Designing a helical minibinder against a DUF952 protein

Target, a DUF952 domain-containing protein from an Actinomycetes bacterium: MSNARPVDDAPHDDAPRDRATMFHMAEREEWEAAATDHAYAPGAYAAESFVHCSYREQLAGVYQRYYAGRDDLVVLEIDRKVLESLVGAALVIDEASTATGERFPHVYAPLPHAAVRVVRDLDWFR

Starting binder, 64 residues: SLEEDKSLLALYELYLEIARRRAVALAEEGSPEAVRQYPKVQRAADMLQDKIDGARRRIEEESR

Folding the sequences together gives this model.
Amino acid sequence: MSNARPVDDAPHDDAPRDRATMFHMAEREEWEAAATDHAYAPGAYAAESFVHCSYREQLAGVYQRYYAGRDDLVVLEIDRKVLESLVGAALVIDEASTATGERFPHVYAPLPHAAVRVVRDLDWFR
Amino acid sequence: SLEEDKSLLALYELYLEIARRRAVALAEEGSPEAVRQYPKVQRAADMLQDKIDGARRRIEEESR
């Protein structure tokens, strides 16, 4: 339980625990269609201007609230450090969900393939 | 490698354009949160420009 790593205590500490790994639930076909592109944007990105992401402990709730019953998704495991080095750290922002007030990481840019470490099946976390 | 640097350059150019558009949107919104985010996004754009300049130099050196 208390296996937390030391946290950099710079002003406005933003990662008191394991916030270095982020996740995005992608439609499998959209993700596969972007395989030769440098970056992936889900369909909702065009209207919203950001990509919805989650931390590990949030995945089950997100699936139940927004994706219950779907089997056409993959989970993108994202290295936050690599992501921020490519898109700019200021474009990766923890923000409150309008639905629940729960805070999620939002990425105001398409996801670079280089930041996706692992593509996981839904069964991995369900 | 030359191909890796070209791919990085393409990514950095994409993300610089996005950061600049985000900065414009924040400036137009003008809310307290947008005012707080604006300088951070401008710094991200500056960093991306530096990465672009570096990648271009490496490509030039690798191409002769």

The target site combines helical residues (Tyr45, Ser85, Leu86, Val87, Ala90, Leu91), strand residues (Ile93, Glu95) and loops (His38, Ala39, Gly88, Tyr108 through Pro112). However plausible they seem, all structures and outcomes here are computed, not measured. Each candidate is compared with the parent sequence, the best design so far. Replacements are always in the binder.

1. Problem: Leu11, in helix 1, rests against target His38. Does predicted binding get worse or better with Leu11Ala? Solution: Much worse, most likely. No reliable pose emerges, perhaps because a methyl group cannot cover the histidine ring as leucine does.

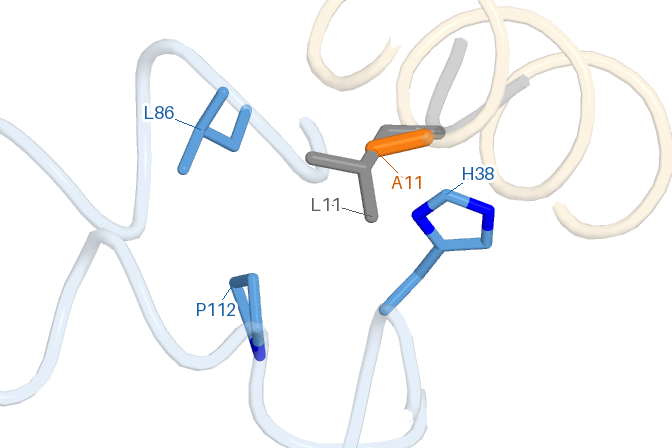
Leu11Ala near target His38, Leu86 and Pro112, with the old side chain gray, the new one orange and target residues blue. These views use one predicted model apiece and draw its polar contacts as dashes; the discussion ignores those that don't recur across predictions.

2. Problem: Ile18, in helix 1, lies against target Ala109 and Pro110. How does Ile18Trp affect the predicted favourability of binding? Solution: It goes down. Tryptophan keeps those contacts and reaches target Tyr45, while binder Arg22 gains target Leu91. The added contacts do not explain the loss, though the large indole may fit awkwardly.

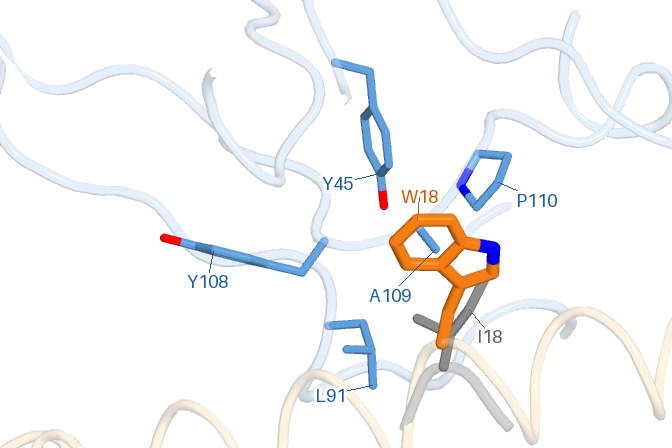
Ile18Trp with target Tyr45, Ala109 and Pro110.

3. Problem: In helix 1, Tyr15 contacts target Leu86, Val87, Ala109, Pro110 and Pro112 and hydrogen-bonds to the Pro110 backbone; Arg22 leans on target Tyr108. What does Tyr15Leu/Arg22Asn do to the modelled strength of the complex? Solution: It weakens it greatly, leaving the placement uncertain. Leucine lacks the ring and hydroxyl, and asparagine lacks reach; either could be responsible.

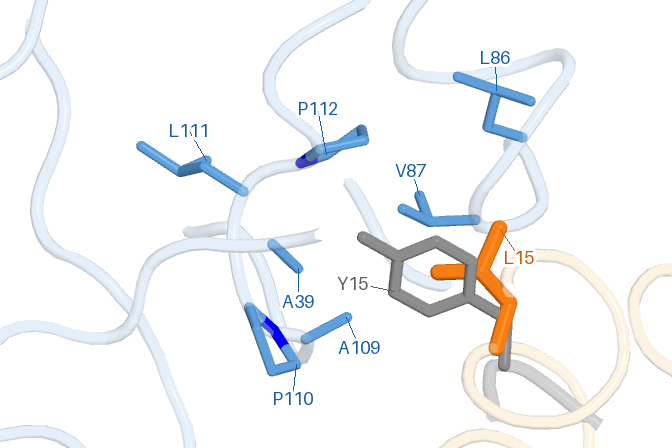
Tyr15Leu, overlaid on the parent pose, with target Leu86, Val87 and Pro110.

4. Problem: Leu11 meets target His38, and Tyr15 sits among the nonpolar residues around target Pro110. Is Leu11Tyr/Tyr15Ile expected to make a better or a worse binder? Solution: A far worse one, without a dependable pose. Moving the aromatic ring one helical turn may both crowd position 11 and underfill position 15, but the effects cannot be separated.

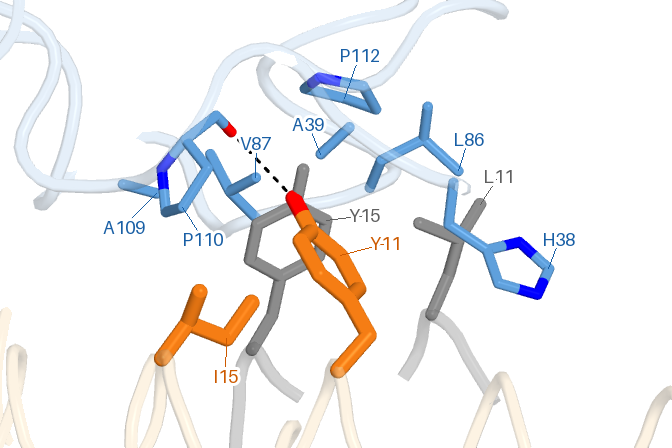
Leu11Tyr/Tyr15Ile with target His38, Leu86 and Pro110.

5. Problem: Ala10, in helix 1, touches target His38; Glu60, in helix 2, has no lasting target contact. Does predicted binding improve or worsen with Ala10Arg/Glu60Ala? Solution: It worsens sharply. Arg10 only grazes His38, and Ala60 stays clear of the target. A flexible, charged chain may pack poorly here, although losing glutamate could also matter.

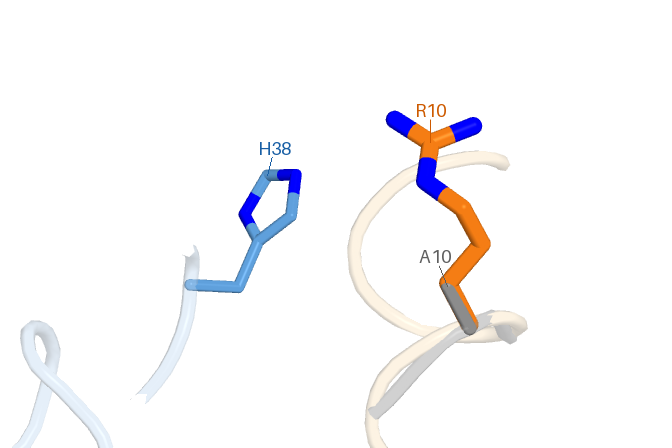
Ala10Arg beside target His38.

6. Problem: Val41, in helix 2, brushes target Ala90 and Leu91. How does the computed favourability of binding respond to Val41Leu? Solution: It falls steeply. Leucine settles against Leu91, so the contacts offer no explanation; the longer chain might disturb the binder's own packing.

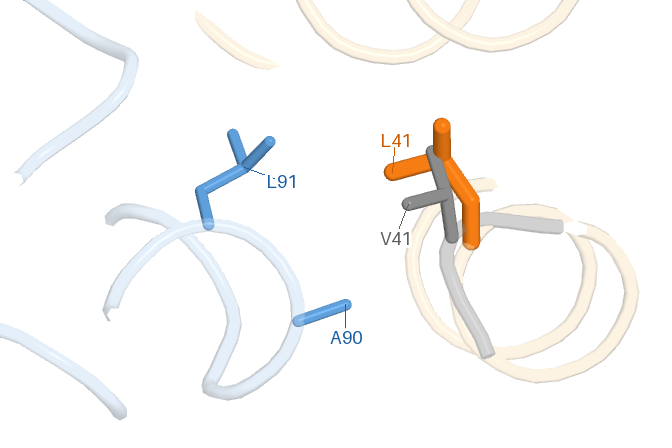
Val41Leu with target Ala90 and Leu91.

7. Problem: Ala44, in helix 2, skims target Gly88, Ala90 and Leu91. What does Ala44Tyr do to the complex's predicted strength? Solution: It weakens it substantially. Tyrosine contacts target Val87 and Gly88 and hydrogen-bonds to the Leu86 and Gly88 backbone, but binder Lys51 loses its bond to target Ser85. The ring may push helix 2 out of position.

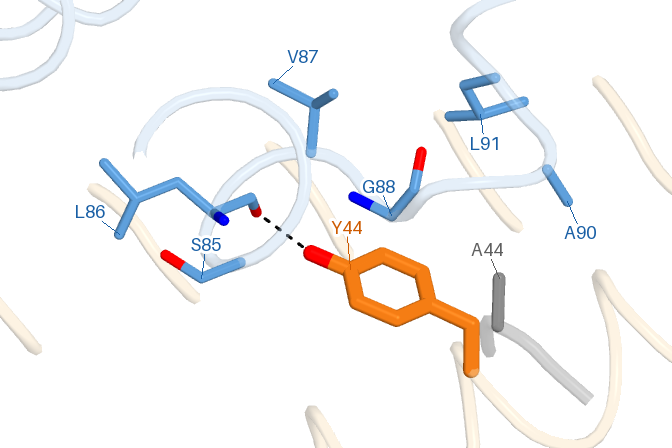
Ala44Tyr with target Ser85, Leu86, Val87 and Gly88.

8. Problem: Ala19, in helix 1, makes slight contact with target Leu91. Would you expect Ala19Phe to give a better or a worse binder? Solution: A much worse one, in prediction. No convincing complex forms, suggesting too little room for a phenyl ring.

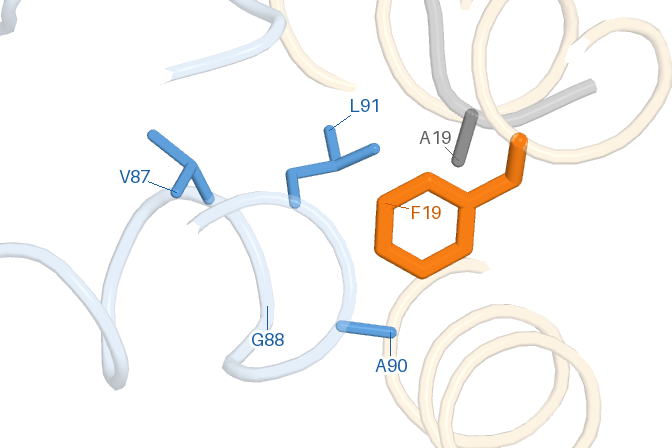
Ala19Phe near target Val87 and Leu91.

9. Problem: Lys40, in helix 2, just reaches target Ala90. Is predicted binding worse or better with Lys40Leu? Solution: Most likely neither, and the parent sequence stays. Leucine makes the same glancing contact, so this position is probably too peripheral for charge or hydrophobicity to count for much.

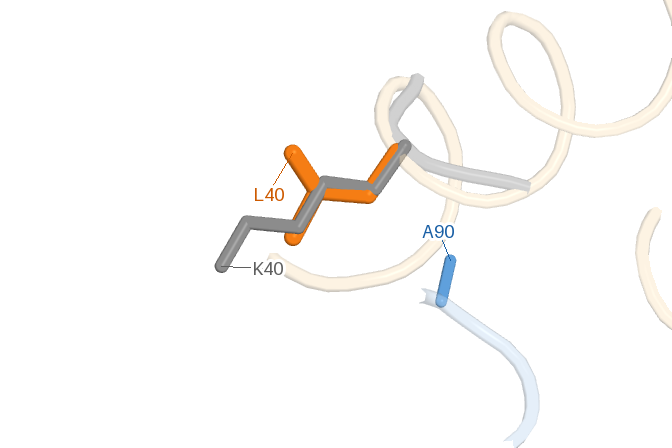
Lys40Leu beside target Ala90.

10. Problem: Arg22 lies against target Tyr108. How is the modelled favourability of binding affected by Arg22Gln? Solution: It drops greatly, and the pose becomes doubtful. Shorter, neutral glutamine cannot offer the cation–π attraction that arginine may have with the tyrosine ring.

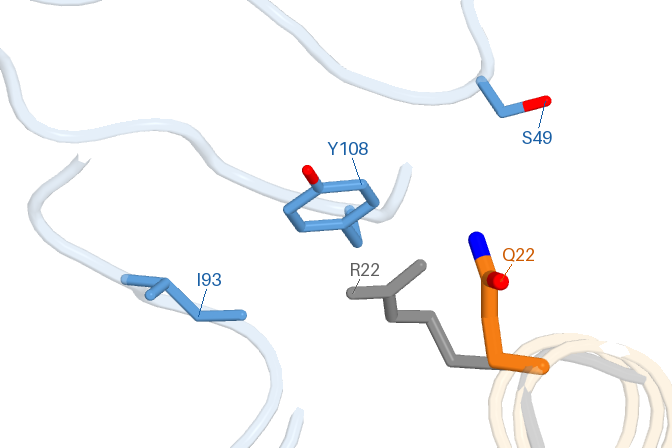
Arg22Gln, overlaid on the parent pose, with target Ile93 and Tyr108.

11. Problem: Ala19 grazes target Leu91. What does Ala19Val do to the computed strength of the complex? Solution: It weakens it severely, with no trustworthy placement. As with phenylalanine, crowding is plausible, and valine's branching also suits helices less well.

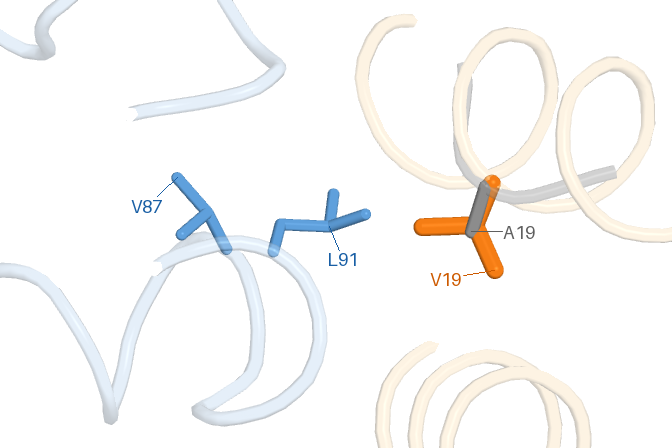
Ala19Val near target Val87 and Leu91.

12. Problem: Lys51, in helix 2, hydrogen-bonds to the backbone of target Ser85. Does Lys51Leu make a better or a worse predicted binder? Solution: A far worse one, whose position is unresolved. Leucine's side chain cannot donate a hydrogen bond, which probably removes an anchor for helix 2.

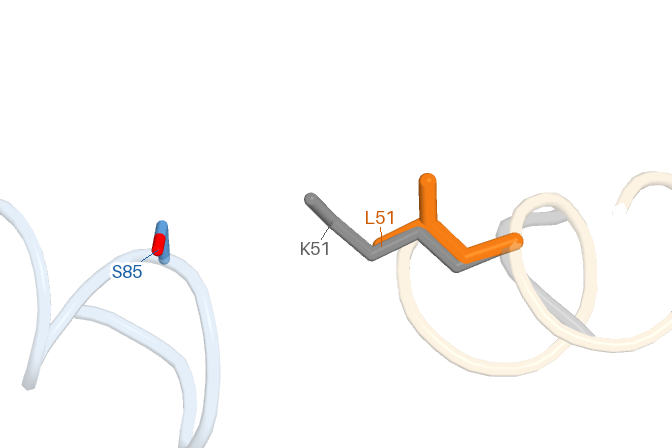
Lys51Leu, overlaid on the parent pose, beside target Ser85.

13. Problem: Leu11 presses against target His38. Does modelled binding get worse or better with Leu11Phe? Solution: Much worse, most likely, and no pose is credible. With both smaller and aromatic replacements faring badly, this spot seems to require leucine's size and shape.

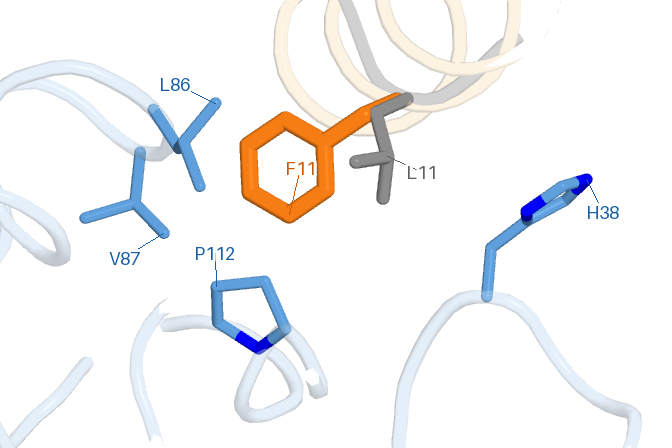
Leu11Phe, overlaid on the parent pose, with target His38, Leu86 and Pro112.

14. Problem: Arg22 contacts target Tyr108. How does Arg22Met change the expected favourability of binding? Solution: It goes far down, although methionine retains Tyr108 and adds target Leu91. Like asparagine and glutamine, it lacks the charged guanidinium group, suggesting that nonpolar contact alone is insufficient.

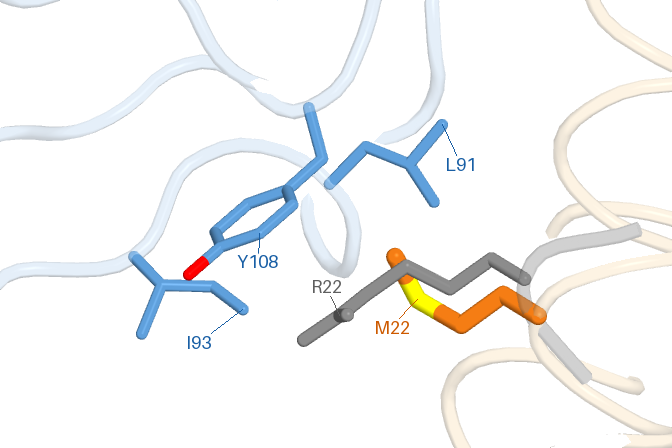
Arg22Met with target Leu91 and Tyr108.

15. Problem: Ala10 sits against target His38. What does Ala10Tyr do to the complex's modelled strength? Solution: It strengthens it, and this candidate becomes the parent sequence. Tyrosine keeps the His38 contact, and its flat ring probably covers the imidazole better than a methyl group or a mobile arginine.

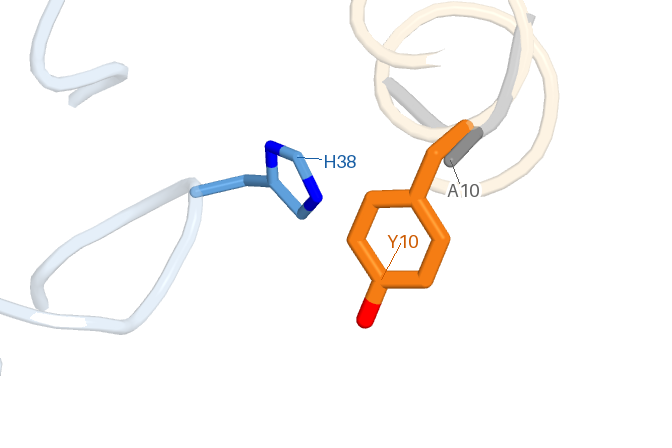
Ala10Tyr beside target His38.

16. Problem: Leu48, in helix 2, lightly touches target Leu86 and Val87. Is Leu48Tyr predicted to give a better or a worse binder? Solution: A much worse one, with no well-defined pose. A rigid ring with a polar tip may not fit where leucine does.

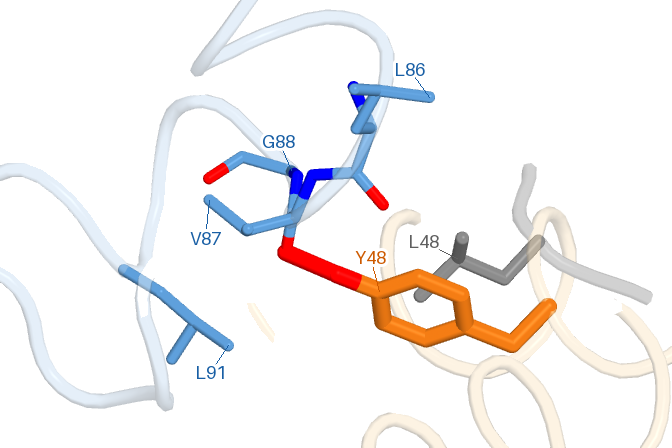
Leu48Tyr with target Leu86 and Val87.

17. Problem: Tyr15 nestles against target Leu86, Val87, Ala109, Pro110 and Pro112, bonding to the Pro110 backbone; Ala44 brushes target Gly88 and Ala90. Does predicted binding worsen or improve with Tyr15Phe/Ala44Tyr? Solution: It worsens greatly, and the arrangement is uncertain. Phenylalanine lacks the hydrogen-bonding hydroxyl, but Ala44Tyr is already damaging alone, so the hydroxyl's value remains unknown.

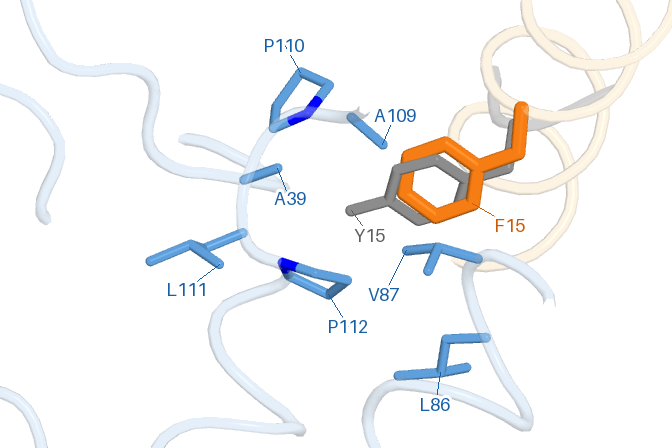
Tyr15Phe with target Leu86, Val87 and Pro110.

18. Problem: Ser7, in helix 1, skims target His38; Glu33, in helix 2, has no persistent target contact. How does Ser7Thr/Glu33Ser affect the computed favourability of binding? Solution: It goes up, and both replacements are kept. Thr7 now rests against His38, while Ser33 remains clear of the target. Threonine's extra methyl may help, but neither replacement is tested alone.

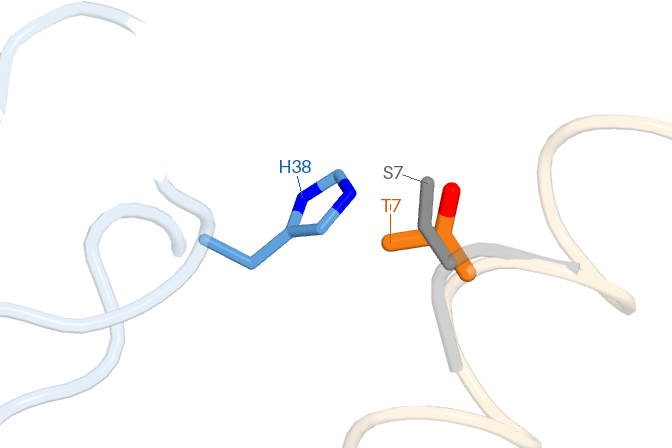
Ser7Thr beside target His38.

The best design overall carries Ser7Thr/Ala10Tyr/Glu33Ser and is predicted to bind better than the starting binder, with a confidently modelled interface.

Final sequence: SLEEDKTLLYLYELYLEIARRRAVALAEEGSPSAVRQYPKVQRAADMLQDKIDGARRRIEEESR

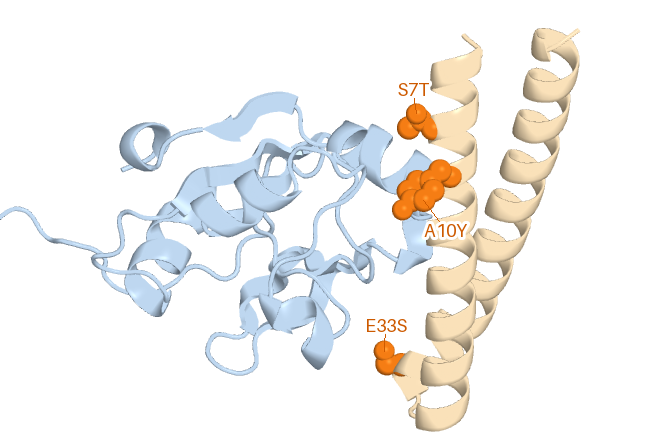
The final complex, with the target pale blue, the binder pale orange and the changed side chains as orange spheres.

Against this target, the predictions favor a binder whose first helix carries most of the interface. Thr7, Tyr10 and Leu11 gather around target His38, with an aromatic ring preferred at 10 and leucine at 11. Tyr15 covers the nonpolar patch around target Val87 and Pro110 and bonds to the Pro110 backbone, although it is never replaced alone. Position 18 suits a compact hydrophobic side chain against target Ala109 and Pro110, and position 22 suits arginine against target Tyr108. On helix 2, Lys51 supplies a hydrogen bond to the target Ser85 backbone, and Gln37, never varied, contacts target Ile93. Position 40 tolerates lysine or leucine.

The predictions disfavor shrinking Leu11, swapping Arg22 or Lys51 for neutral residues, and adding bulk at binder positions 11, 18, 19, 41, 44 or 48, even when that bulk makes new contacts.